The target is an SMI1/KNR4 family protein from Bacillales.

Target sequence: MDWIFESINNGVTNEEIVAAQAKLGVLLPNDFLELMKKSNGGYINYDKRAFPIDFNIESGDAFIEVEEIMGVHEEGILLSEYLIQEWDLPRNLVLFAGSGHAWLGFNYEGRDIPNVVYVEPDDGGDGNNFHVIAETFTEFISKLDDPDKYFD

Starting minibinder: RILEAEPIDLSKAKSDEEIQRLADAFIAKSLKKYADLAYVHQEFLDDNGRLVTYALYFHNKNQ

A model of the two together, with the target as the first chain:
């Protein structure tokens, strides 16, 4: 997995991982945890903040902007239950990136090993705009690209 | 869904024999505490492949 962080935070500890997984009720993907052990979340290098897409999103952009990976802590992925309720998102997600109207997460619906999804709030009662964008966290990271390539 | 988790810190054990003995005692105690649940385990290794944390995660038997 290529290094994506512009700076290094302290890595998550094994005890923190165990407590977080118990609180979330799921096992987190090993590839995500290996990254969090090296830096527990953080801001992404400016040239790696675009995830290219071929589906429509609320912003109208041809990519999803990803500024930060949320770490394994109370101000990161452990906010998932609160954020799901606050933004009317589907159940069974662990959110690792996003804000407001654009969220990225691990999708555990019918799965022990999650895939990676993009989701928007259920605005107007028409359901969530929901897309599987990668089968693994490693695949998701590998597709992050320079946003400058996507402005015409 | 994980209902409970039990970790043990093995980083201060002085030998592989002590690691095994501590882990075995921990497992026996934890399985007795949660006898009605199913479980999975997780091993955490250091950069040298040494076991430094061992964890049990307990869930309902039909998951």
């Amino acid at each position: 997995m290529d290094w994506i962080f512009e700076s290094i935070n302290n890595g998550v500890t094994n005890e923190e991982i165990v407590a977080a997984q118990a609180k979330l009720g799921v096992l987190l993907p090993n590839d995500f945890l290996e990254l969090m052990k090296k830096s527990n979340g953080g801001y992404i290098n400016y040239d790696k903040r675009a995830f290219p897409i071929d589906f429509n999103i609320e912003s109208g952009d041809a990519f999803i902007e990803v500024e930060e990976i949320m770490g394994v802590h109370e101000e990161g992925i452990l906010l998932s239950e609160y954020l799901i309720q606050e933004w009317d998102l589907p159940r069974n997600l662990v959110l690792f990136a996003g804000s407001g109207h654009a969220w990225l997460g691990f999708n555990y619906e019918g799965r022990d090993i999650p895939n990676v999804v993009y989701v928007e709030p259920d605005d107007g009662g028409d359901g969530n705009n929901f897309h599987v964008i990668a089968e693994t966290f490693t695949e998701f990271i590998s597709k992050l690209d320079d946003p400058d390539k996507y402005f015409d | 869904r994980i209902l409970e988790a039990e970790p043990i810190d093995l980083s201060k054990a002085k030998s592989d024999e002590e690691i095994q003995r501590l882990a075995d005692a921990f497992i026996a105690k934890s399985l007795k505490k949660y006898a009605d649940l199913a479980y999975v385990h997780q091993e955490f290794l250091d950069d040298n492949g040494r076991l430094v944390t061992y964890a049990l995660y307990f869930h309902n038997k039909n998951q």

Every structure here is predicted, and every outcome is computed from those structures rather than measured.

How does the binder substitution L45Y compare with the starting design, which serves as the template? It scores about level and is not kept. Neither leucine nor tyrosine at this strand 2 position makes steady contact with the target. The binder's Arg1 gains a contact with target Gly25, to no clear benefit.

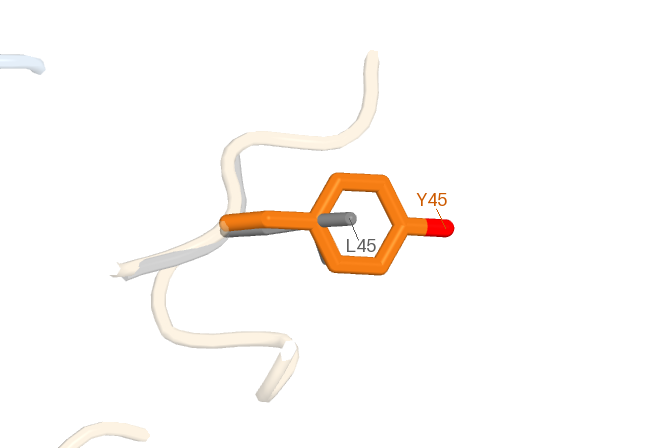
L45Y, with the old side chain gray and the new one orange; target residues, blue in the close-ups, are too distant to appear here. Dashes in these pictures mark polar contacts in a single prediction; the text goes by what most predictions agree on, which may be fewer bonds.

What happens with F44A, next door on strand 2? This variant scores far below the template. The binder's Phe44 lies against target Asn14, Ile17, Val18 and Lys37, and with alanine the binder cannot be placed reliably. A methyl group probably covers too little of this helical surface.

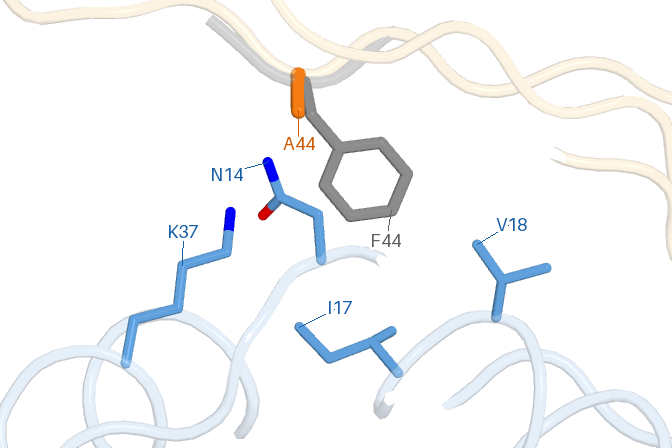
F44A, laid onto the template's pose beside target Asn14, Ile17, Val18 and Lys37.

How does I2W/Y57W fare? It falls far below the template, with no dependable binding arrangement. The binder's loop residue Ile2 forms a backbone hydrogen bond with target Gly25 and rests on Gly25, Val26 and Leu27. On strand 3, Tyr57 touches target Val18 and Leu27 and hydrogen-bonds to Gln21. Tryptophan may be too bulky at either site, but the effects cannot be separated.

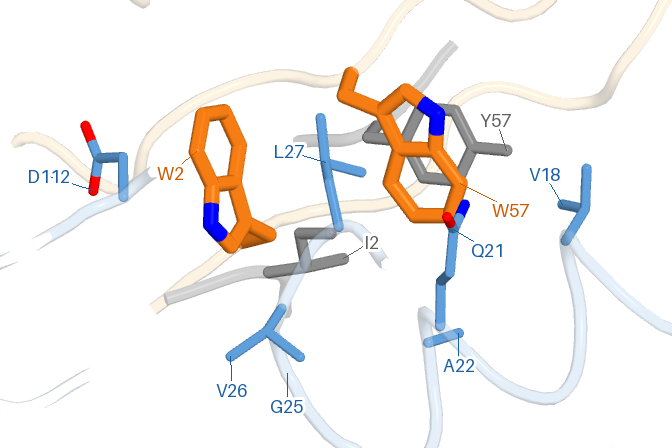
I2W/Y57W near target Val18, Gln21, Gly25, Val26 and Leu27.

What does R1M/F44E do? The pair scores far below the template and leaves the binder's placement uncertain. Its loop residue Arg1 only grazes target Leu24 and Gly25 in the template, so the likelier culprit is Glu44, which would bring a charge against the target's nonpolar Ile17 and Val18.

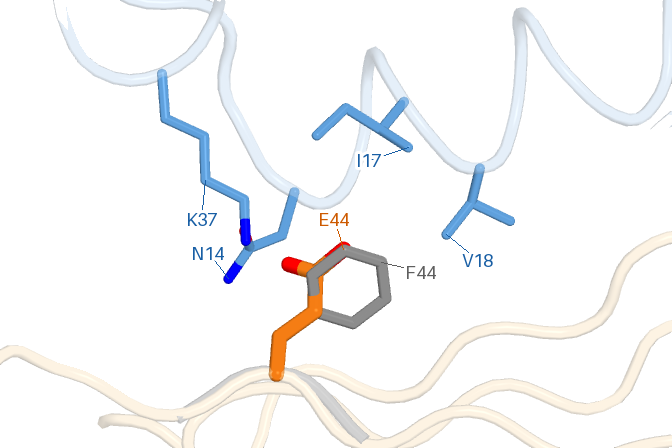
F44E, overlaid on the template's pose near target Asn14, Ile17, Val18 and Lys37.

Where does Q42N/F44H land? Far below the template, without a convincing modelled complex. The binder's Gln42, on strand 2, hydrogen-bonds to target Gln21, and asparagine has less reach. Histidine keeps a ring at position 44, but a smaller, more polar one. Either change could be responsible.

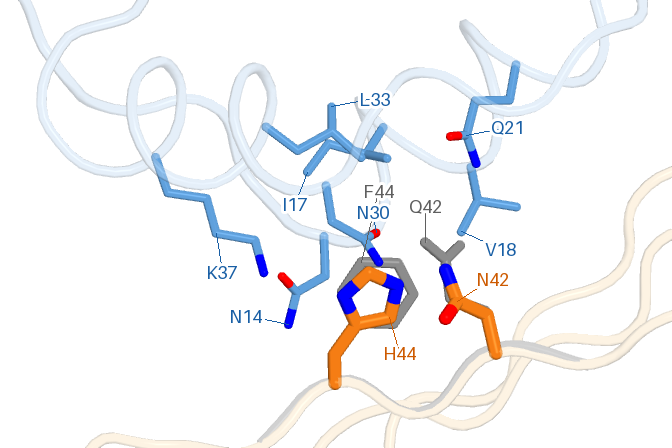
Q42N/F44H, laid onto the template's pose near target Asn14, Ile17, Val18 and Gln21.

What follows from removing a hydroxyl with Y57F? The variant scores above the template and replaces it. Phe57 gives up the hydrogen bond to target Gln21 but packs against that residue, while still touching Val18 and Leu27. The binder's Arg1 also settles against target Gly25. The ring's packing seems to matter more here than the hydroxyl's bond.

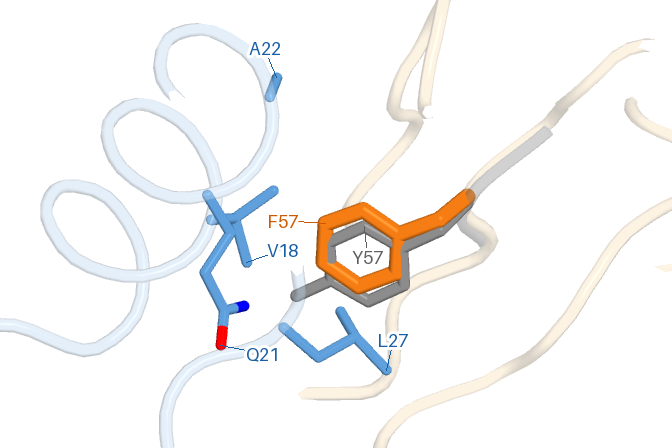
Y57F among target Val18, Gln21, Ala22 and Leu27.

With Phe57 carried forward, how does Q42F/F44I compare? It scores far below the new template, and no reliable pose emerges. Phenylalanine cannot reproduce the side-chain hydrogen bond to target Gln21, and branched isoleucine may fit poorly where Phe44 covers target Asn14, Ile17 and Val18. Neither substitution can be blamed alone.

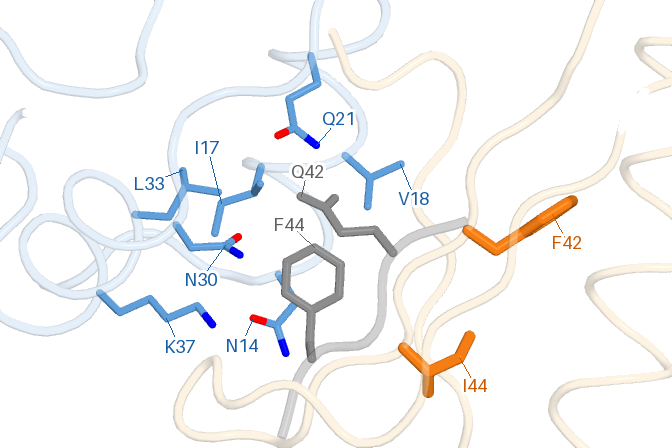
Q42F/F44I, overlaid on the template's pose near target Asn14, Ile17, Val18 and Gln21.

What about a larger ring, F44W? The score drops far below the template's. The packing against target Asn14, Ile17 and Val18 gives way to an uncertain pose. Being aromatic is apparently not enough, and the indole may be too large for this spot.

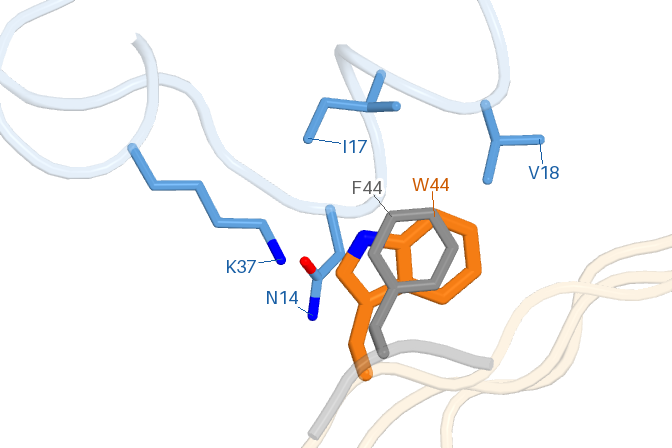
F44W beside target Asn14, Ile17, Val18 and Lys37.

How does the design respond to F57Q? It scores far below the template and cannot be docked with confidence. A flexible, polar glutamine is probably a poor replacement for a ring spanning target Val18, Gln21 and Leu27, which tyrosine and phenylalanine both supply.

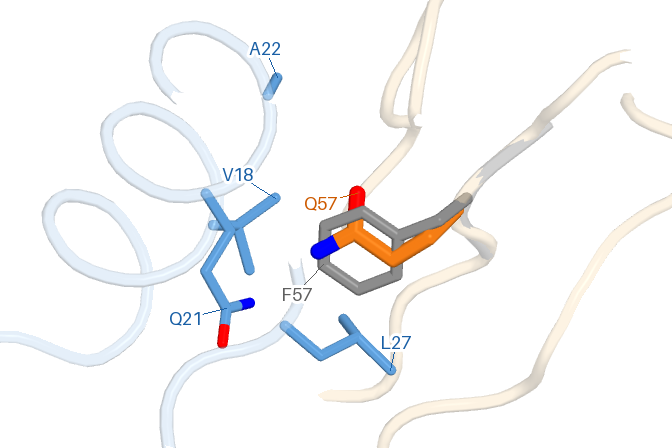
F57Q near target Val18, Gln21, Ala22 and Leu27.

What is the effect of F44M? This variant lands far below the template. Methionine touches the same target residues as phenylalanine, Asn14, Ile17 and Val18, so the contacts alone do not explain the loss. A rigid, flat ring may fit them more closely than a flexible chain.

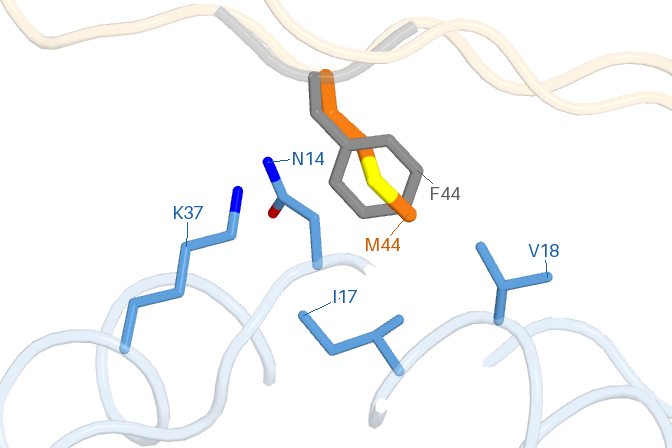
F44M with target Asn14, Ile17, Val18 and Lys37.

And F44K? It scores far below the template, with no trustworthy placement. Lysine would put a charged group where the phenyl ring covers target Ile17 and Val18, and the nearby target Lys37 might repel it.

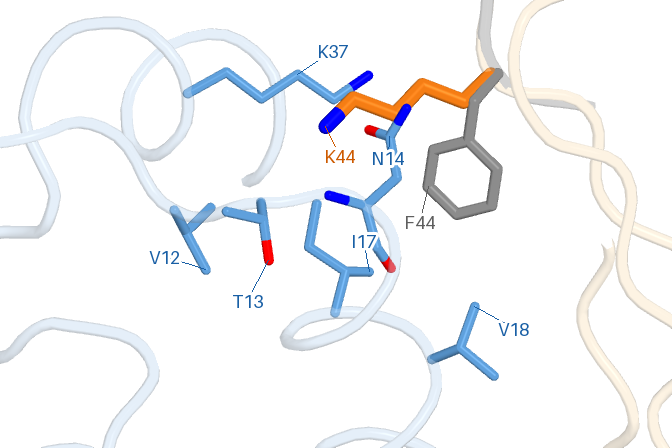
F44K, laid onto the template's pose near target Asn14, Ile17, Val18 and Lys37.

What comes of P7E/Q42S? The result is far below the template, and the pose is in doubt. The binder's Pro7, on strand 1, rests on target Val18, and glutamate there would bring a like charge near target Glu15. Serine at position 42 is probably too short to reach target Gln21. Both may contribute.

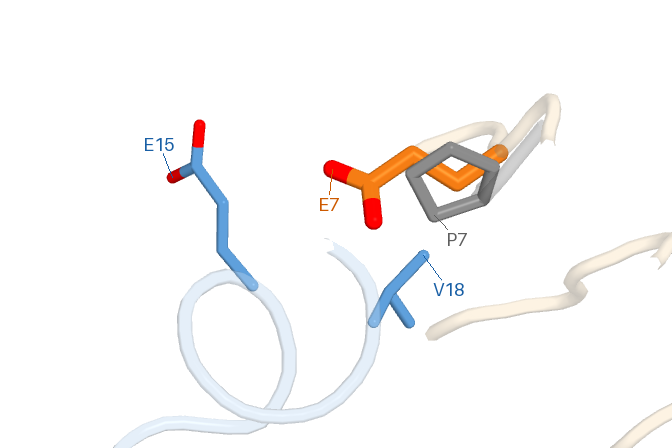
P7E beside target Glu15 and Val18.

How does Q42N do on its own? It scores far below the template. Asn42 loses the hydrogen bond to target Gln21 and only brushes that residue and Leu27, while the binder's Arg1 loses its packing on target Gly25. The amide is unchanged, which suggests that glutamine's extra methylene is needed to position it.

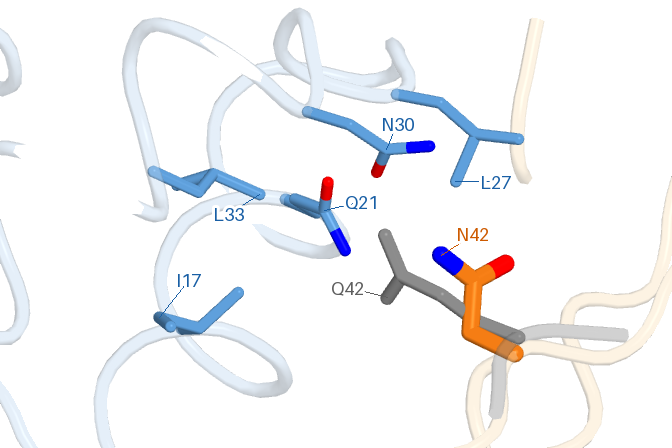
Q42N near target Ile17, Gln21, Leu27 and Leu33.

What does T53S change on strand 3? The variant scores below the template. Thr53 both hydrogen-bonds to target Asn14 and packs against it, whereas serine hardly reaches it. Threonine's methyl probably adds packing and helps orient the hydroxyl. A new contact between binder Val40 and target Leu27 does not make up the difference.

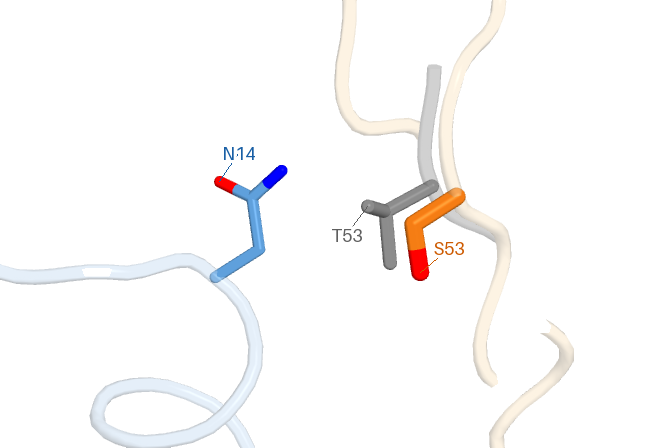
T53S beside target Asn14.

Where does Q42M leave the design? Far below the template. Methionine is about as long as glutamine, but it loses the hydrogen bond and merely skims target Ile17, Gln21 and Leu33. Together with Q42N, this suggests that the position needs both reach and an amide.

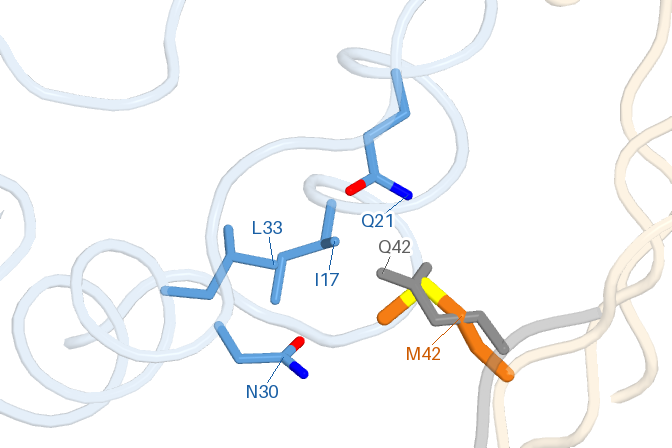
Q42M near target Ile17, Gln21, Asn30 and Leu33.

How does the combination F44W/T53S behave? It scores far below the template and yields no reliable complex. Each substitution already loses ground alone, and the smaller serine evidently does not rescue tryptophan where both positions meet target Asn14.

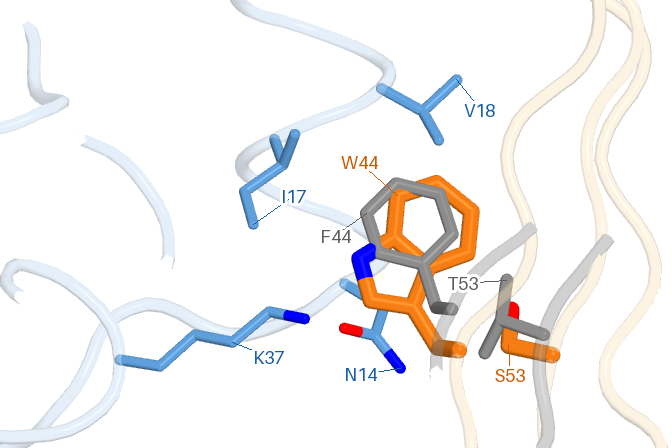
F44W/T53S with target Asn14, Ile17, Val18 and Lys37.

What happens with A35P/T53Y? This variant scores far above the template and takes its place. Tyr53 lacks threonine's hydrogen bond to target Asn14 but lies across Asn14, Glu15 and Val18. Broader packing could explain the gain, consistent with the loss seen with serine. Binder position 35, in a loop, has no steady target contact before or after, though proline could stiffen the loop. Neither substitution is tested alone, so the credit cannot be assigned.

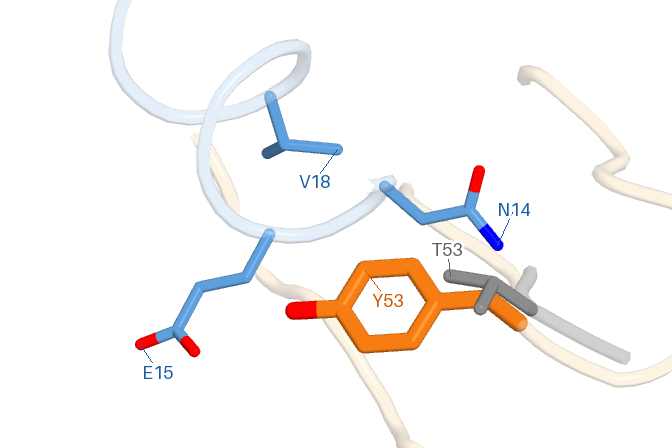
T53Y beside target Asn14, Glu15 and Val18.

The best design overall carries A35P/T53Y/Y57F and scores far above the start, with a confidently predicted interface.

Final sequence: RILEAEPIDLSKAKSDEEIQRLADAFIAKSLKKYPDLAYVHQEFLDDNGRLVYYALFFHNKNQ

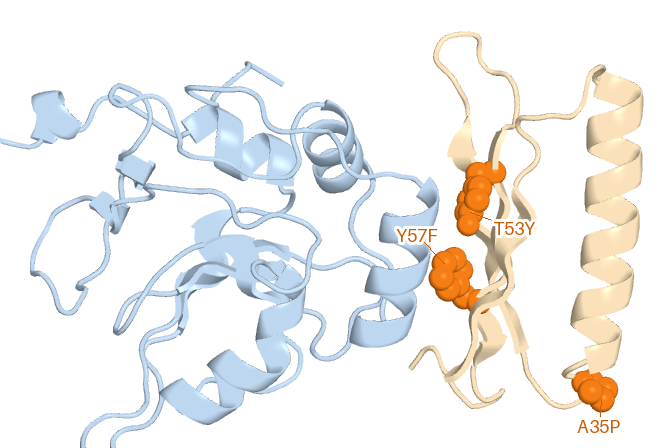
The final complex, with the target pale blue, the binder pale orange and the side chains that differ from the start as orange spheres.

The predictions favor a binder whose strands lay aromatic rings over the target helix bearing Asn14, Ile17, Val18 and Gln21. Binder position 44 needs phenylalanine, since smaller, larger, flexible and charged replacements all score far below it. Position 57 prefers phenylalanine to tyrosine and does poorly with glutamine. Position 53 does best with tyrosine, at least alongside Pro35, and position 42 needs glutamine, apparently for its hydrogen bond to target Gln21.

Around these, the favored design keeps Pro7 and Ala55 against target Val18, Ile2 along the target's Gly25 to Leu27 loop, and Arg1 hydrogen-bonded to the backbone of target Leu24. The predictions argue against replacing the binder's Phe44, shortening Gln42 or removing its amide, trimming position 53 to serine, or giving up the ring at position 57.